# Reshaping a minibinder against GldC

The target is the gliding motility protein GldC from Saprospiraceae: MSTSSEIIVRISLDENKVPNHIEWQASEGGQKHPAESKSVFLSLLDKDTLDTSTLFLWTKECQVAEMDRNVFYALGSMADGYYKATQNTELANEMRRFVQYFGEKTGIIKPEAKI

The starting binder has 76 residues: NPQPEPLEIQLEWNNFKRQAKRRFRRALENPEHARRFDAALFGAAAGILGAPSLEEARARMRELYDRLVAEFEGLQ

The site lies largely along target strands. One end is mostly hydrophobic (Leu13, Pro19, Leu55, Leu57, Trp58), the middle offers backbone groups for hydrogen bonding, and the other end is acidic (Asp46, Asp48, Asp51). The binder meets it with an N-terminal loop and its first helix.

All structures and binding effects here come from computer prediction, not measurement. Each candidate is built on, and compared with, the best design so far, called the incumbent.

## Pro2Met

Binder Pro2, in the N-terminal loop, rests against target Val64. What does a longer, flexible methionine do here?

It is predicted to boost binding, and this candidate becomes the incumbent. Met2 keeps target Val64 and reaches Trp58, Cys62, Gln63 and Met67, probably burying more nonpolar surface. Binder Pro6 also gains contact with target Val18, and binder Glu8 forms a salt bridge with target Lys17.

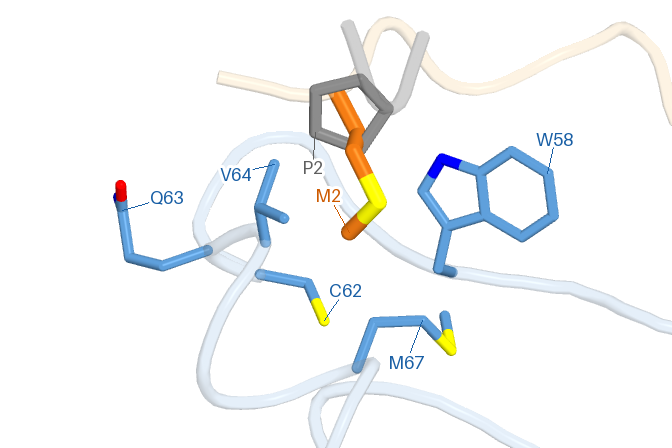
Pro2Met, with the old side chain gray, the new one orange, and target Trp58, Cys62, Gln63, Val64 and Met67 blue. These views use one predicted model apiece and draw its polar contacts as dashes; the text counts only contacts that most of the models share.

## Glu5Gly

Binder Glu5, in the same loop, only grazes target Lys17, Val18, Pro19 and Trp58. Does removing its side chain matter?

The substitution is predicted to be neutral and is not kept. Glycine no longer reaches target Trp58, and binder Gln3 loses a backbone hydrogen bond to that residue, suggesting that neither contact contributes much.

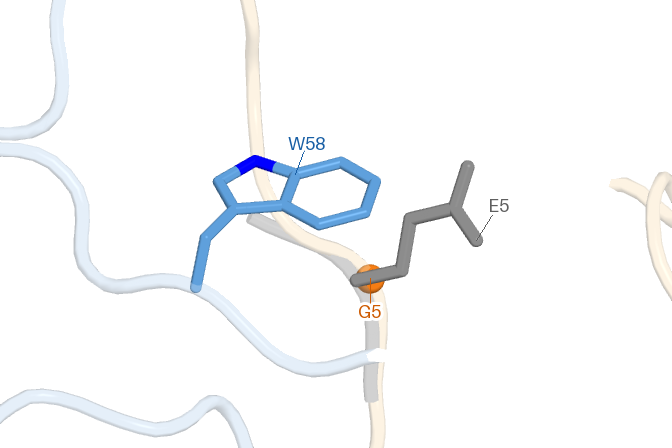
Glu5Gly beside target Trp58.

## Asn1Ile, Met2Leu and Lys21Gln

Binder Asn1 brushes target Gln63, Met2 lies against the patch around target Trp58, and Lys21, in the first helix, touches target Thr49 and pairs with Asp51. What follows from branched hydrophobic residues in the loop and an uncharged position 21?

Computed binding goes down sharply, and the incumbent stays. No reliable bound arrangement emerges. The lost positive charge is a plausible cause, but the loop substitutions may share the blame.

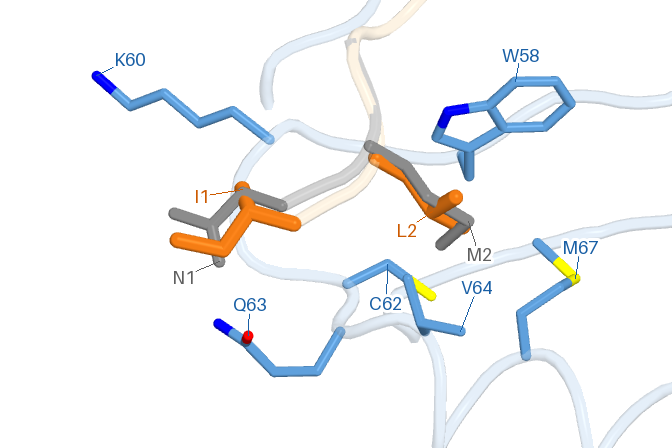
Met2Leu and Asn1Ile near target Trp58, Gln63, Val64 and Met67.

## Leu11Phe

Binder Leu11, in the first helix, leans on target Leu55. How does an aromatic ring compare?

The candidate ranks about level, so leucine remains. Phe11 makes only glancing contact with target Leu55, and the salt bridge from binder Glu8 to target Lys17 disappears. Neither interaction seems decisive.

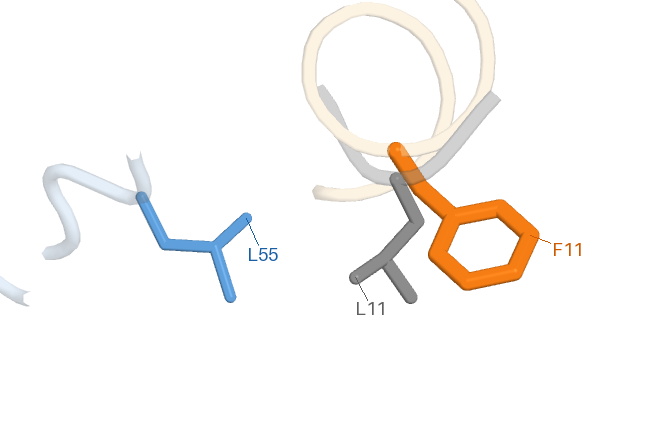
Leu11Phe beside target Leu55.

## Pro4Met, Leu7Tyr and Phe37Met

Binder Pro4, in the loop, contacts target Val18, Trp58, Thr59 and Lys60. Leu7, in the first helix, meets target Leu13 and Leu57 and shares a backbone hydrogen bond with target Lys17. Phe37, in the second helix, has no lasting target contact. What happens when all three change?

Computed binding goes up, and all three are carried forward. Met4 settles against target Pro19, Leu57 and Trp58, while Tyr7 spans Leu13, Leu55 and Leu57. Better coverage of this hydrophobic surface may outweigh the loss of the backbone hydrogen bonds from binder positions 3 and 7 and of Pro6's contact with target Val18. No single substitution can be credited.

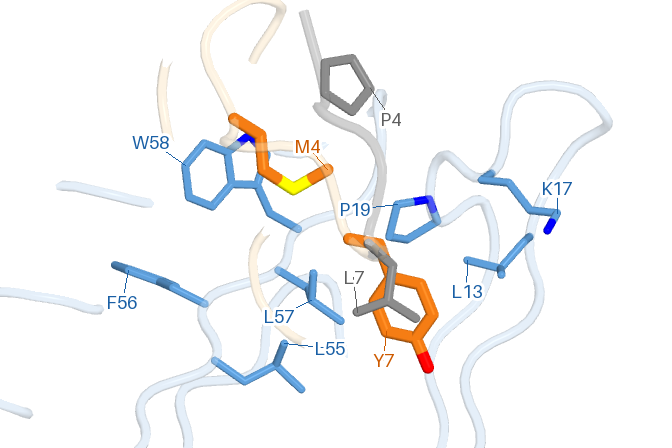
Pro4Met and Leu7Tyr near target Leu13, Pro19, Leu55, Leu57 and Trp58, with the old binder overlaid on the new pose.

## Asn15Arg

Binder Asn15 sits in the first helix without consistently touching the target. Does arginine make a difference?

It is predicted to be beneficial and joins the incumbent. Arg15 has no steady partner either, so the contacts do not explain the gain.

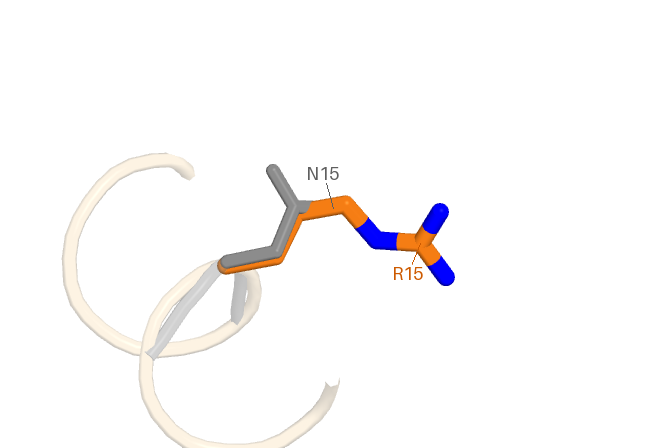
Asn15Arg, with no target residue close enough to draw.

## Gln10Ile, Asn14Ser and Arg22Lys

Along the first helix, binder Gln10 and Asn14 touch target Leu55 and Ser53 and hydrogen-bond to the backbone of Phe56 and Thr54, respectively. Binder Arg22 pairs with target Asp48 and contacts Thr49. How do isoleucine, serine and lysine fare?

They are predicted to be strongly deleterious and are dropped. The binder cannot be placed with confidence. Isoleucine has no side-chain hydrogen-bonding group and serine is shorter than asparagine, so lost bonds to the target backbone are a likely cause, though Lys22 may contribute.

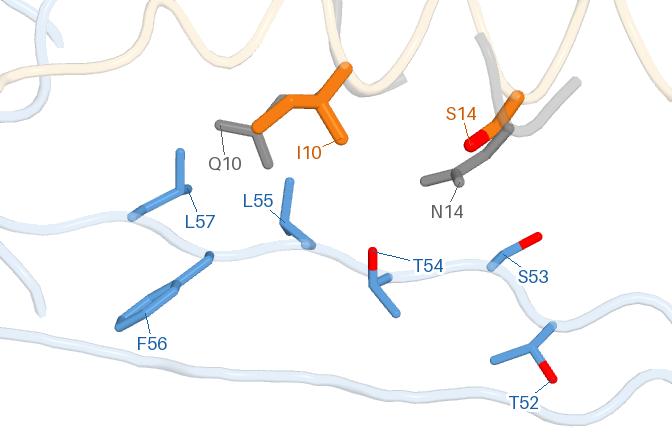
Gln10Ile and Asn14Ser along target Thr52 to Leu57.

## Glu5Gly beside Met4

In the present incumbent, binder Glu5 has no persistent target contact. What does glycine do in this altered loop?

Computed binding is essentially unchanged, and Glu5 stays. Gly5 finds no partner, and a new contact between binder Met4 and target Val18 brings no evident advantage.

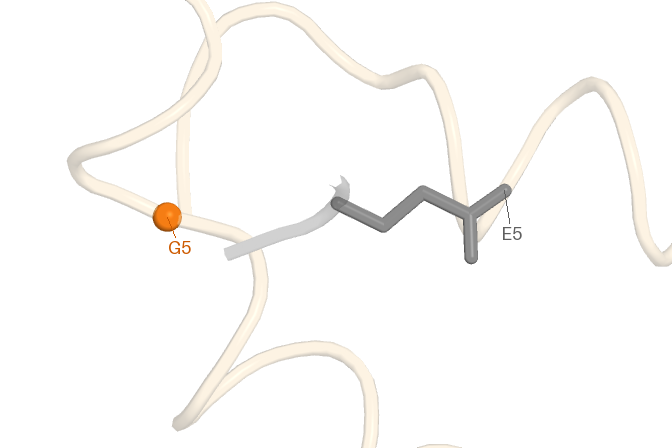
Glu5Gly, with the old binder overlaid on the new pose and no target residue near enough to show.

## Lys17Met

Binder Lys17, in the first helix, forms a salt bridge with target Asp51 and a hydrogen bond to the backbone of Thr52. What if methionine, similar in length but uncharged, takes its place?

This is predicted to diminish binding greatly, so lysine is retained. No dependable complex is obtained. Because the substitution comes alone, it points to the lysine itself, most likely to the charged amino group that makes both polar interactions.

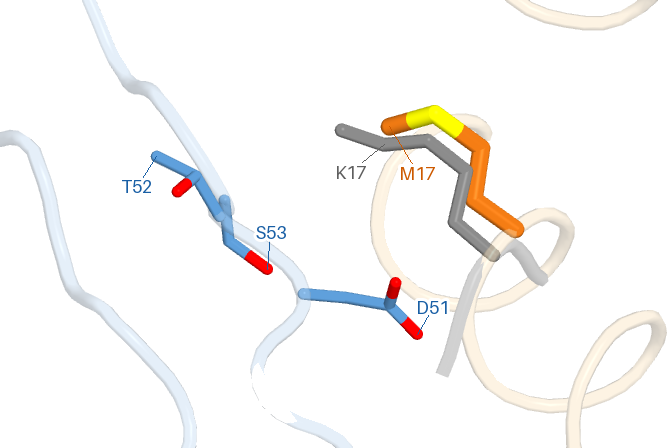
Binder Lys17Met beside target Asp51, Thr52 and Ser53.

## Tyr7Arg, Leu11Gln and Arg22Gln

Binder Tyr7 covers target Leu13, Leu55 and Leu57, Leu11 now only skims Leu55, and Arg22 engages target Asp48 and Thr49. What comes of adding a charge at 7, polarity at 11 and a neutral amide at 22?

The candidate ranks far lower and is discarded, with no trustworthy pose to inspect. A charge among leucines and a missing salt bridge could each be costly, but their effects cannot be separated.

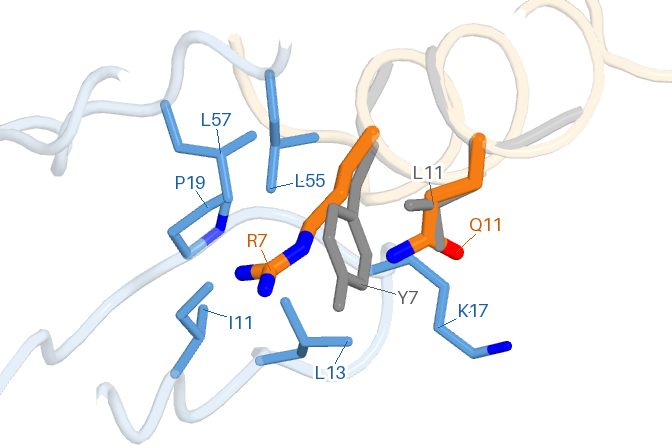
Tyr7Arg and Leu11Gln laid onto the earlier pose, near target Leu13, Leu55 and Leu57.

## Met2Ser, Asn14Ser and Lys21Arg

Binder Met2 covers the patch around target Trp58, Asn14 bonds to the backbone of target Thr54, and Lys21 meets target Thr49 and Asp51. What is the effect of two small serines and a different positive residue?

Computed binding goes down steeply, leaving the incumbent in place. Ser2 hydrogen-bonds to target Trp58 but gives up methionine's packing, and Ser14 touches target Ser53 without the backbone bond. Arg21 preserves lysine's contacts, making the serines the likelier culprits. Added packing of binder Leu11 on target Leu55 and binder Arg18 on target Asp51 does not compensate.

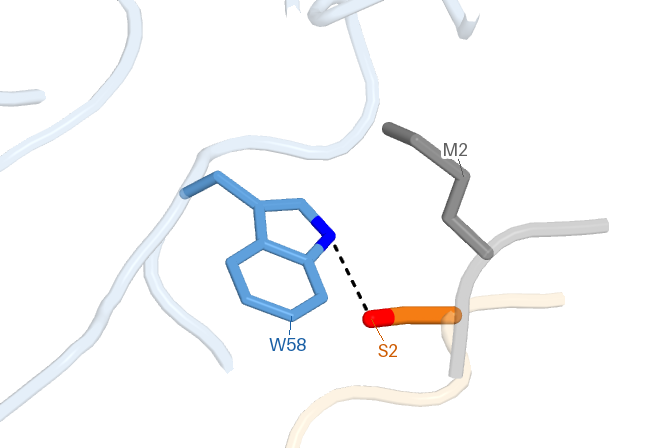
Met2Ser beside target Trp58, with the old binder overlaid on the new pose.

## Arg62Gln

Binder Arg62, in the third helix, makes no sustained contact with the target. Does its charge count?

The substitution is predicted to be neutral and is set aside. Gln62 likewise stays out of the interface.

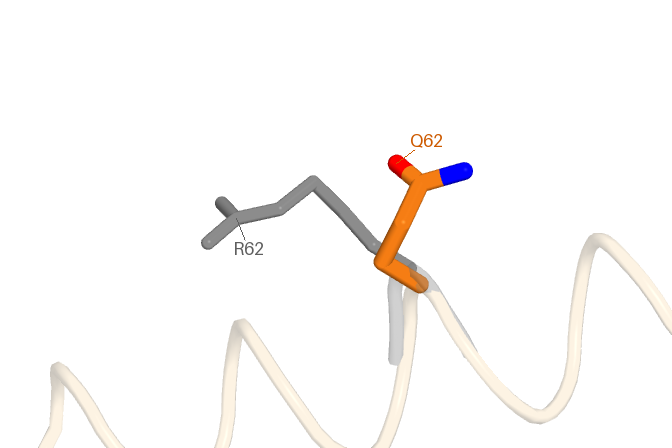
Arg62Gln, with no target residue within drawing range.

## Glu29Gln

Binder Glu29 lies late in the first helix, without a regular target partner. What does removing a negative charge do?

Computed binding holds about steady, and the incumbent is unchanged. Gln29 gains no contact, and a more positive net charge does not appear sufficient by itself.

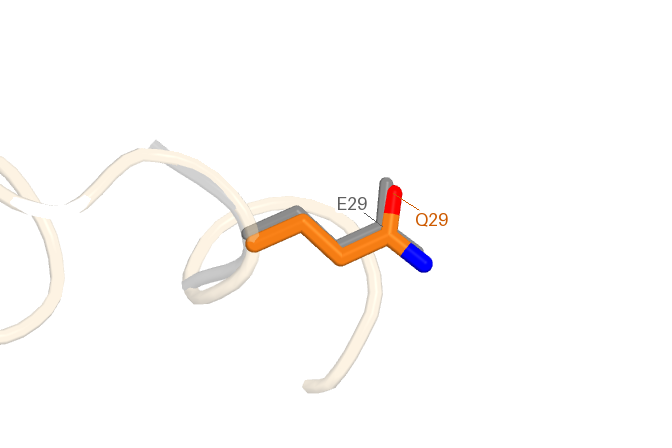
Glu29Gln, with no target residue nearby to display.

## Glu5Gly, Pro6Gln and Arg62Gln

Binder Glu5, Arg62 and Pro6, which begins the first helix, all lack stable target contacts. What happens when they are replaced together?

The candidate ranks higher and becomes the incumbent. Gly5 grazes target Asn16, and Gln6 brushes target Trp58. Binder Met2 trades target Cys62, Gln63 and Val64 for Pro19 and Leu57, while Met4 gains target Asn16. A more flexible loop may allow this repacking. Glu5Gly and Arg62Gln are each neutral alone in the predictions, which suggests Pro6Gln or the combination, but Pro6Gln is not tested separately.

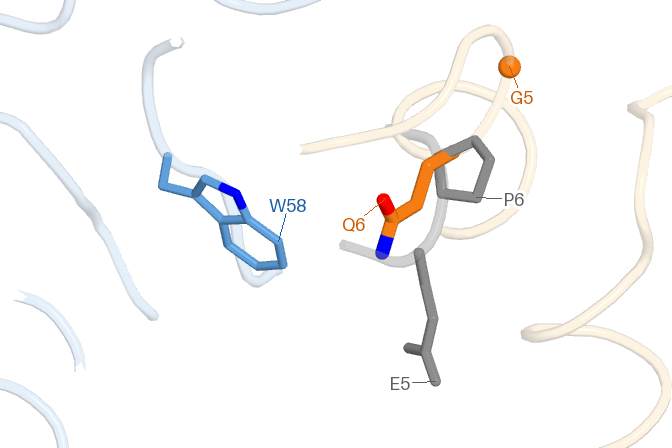
Glu5Gly and Pro6Gln near target Trp58, with the old binder overlaid on the new pose.

## Asn1Gln, Gly5Asp and Asn14Gln

Binder Asn1 lightly touches target Trp58 and Lys60, Gly5 skims target Asn16, and Asn14 meets target Ser53 and bonds to the Thr54 backbone. How do two longer amides and an aspartate perform?

They are predicted to diminish binding severely and are not adopted. No convincing docked structure results. Glutamine may be too long for the backbone bond at position 14, though the loop substitutions could also be responsible.

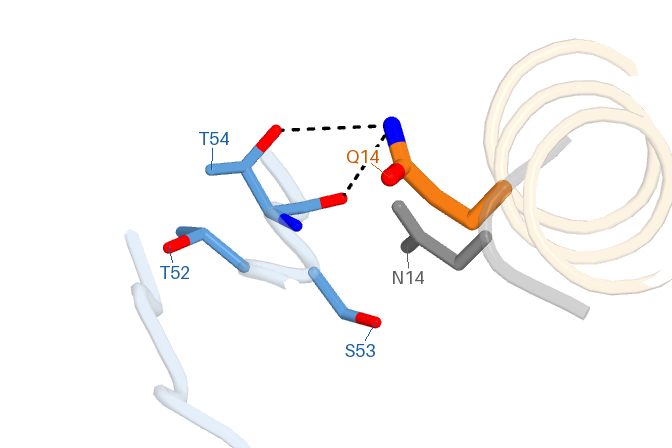
Asn14Gln beside target Thr52, Ser53 and Thr54.

## Tyr7Trp, Glu8Asp and Arg22Tyr

Binder Tyr7 sits on the target's leucines, Glu8 pairs with target Lys17, and Arg22 now bridges target Asp46 and Asp48 while touching Thr49. What do a larger ring, a shorter acid and a tyrosine bring?

The candidate ranks much lower, and the incumbent stands. The pose shifts: Trp7 keeps the leucines and adds target Ile11, but Asp8 and Tyr22 have no steady partners. Binder Met2 loses target Pro19 and Leu57, and binder Lys17 loses its packing against target Asp51. The broken salt bridges probably matter, although the bulkier tryptophan might also displace the helix.

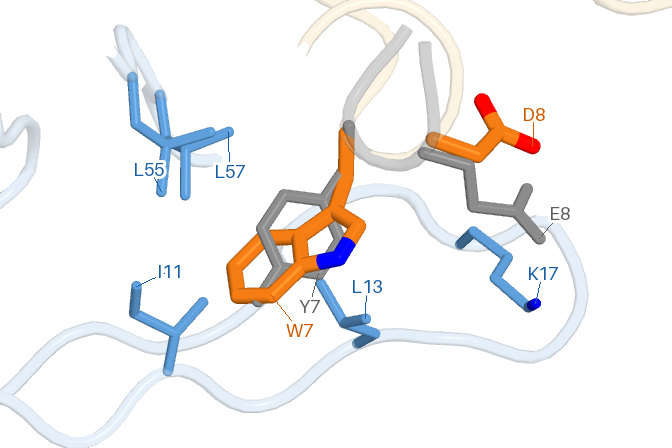
Tyr7Trp and Glu8Asp near target Ile11, Leu13, Lys17, Leu55 and Leu57.

## The resulting design and what GldC wants

The best design carries Pro2Met, Pro4Met, Glu5Gly, Pro6Gln, Leu7Tyr, Asn15Arg, Phe37Met and Arg62Gln. It ranks far higher than the start, with a confidently predicted interface.

Its sequence is: NMQMGQYEIQLEWNRFKRQAKRRFRRALENPEHARRMDAALFGAAAGILGAPSLEEARARMQELYDRLVAEFEGLQ

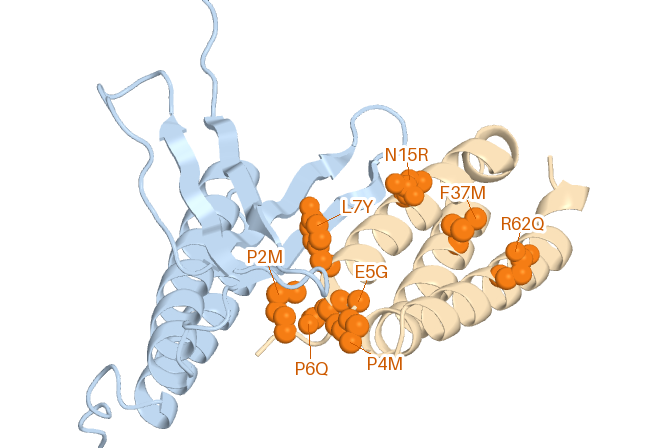
The final complex, with the target pale blue, the binder pale orange and side chains that differ from the start as orange spheres.

At the hydrophobic end, the predictions favor methionine at binder position 2, against target Trp58. Tyr7, over target Leu13, Leu55 and Leu57, and Met4 are favored as part of a group. In the middle, they favor keeping the amides of binder Gln10 and Asn14, which bond to the target backbone.

At the acidic end, they favor positive side chains at binder positions 17, 18, 21 and 22, facing target Asp46, Asp48 and Asp51. The evidence is clearest for binder Lys17, while Arg18 is never varied. Arg15 is also favored, for no visible reason, and binder positions 5, 11, 29 and 62 tolerate the single substitutions tried.

The predictions argue against removing the charge at binder position 17. Less certainly, since these changes come only in combinations, they also disfavor neutralizing 21 or 22, shrinking Met2, charging position 7, and shortening or lengthening Asn14.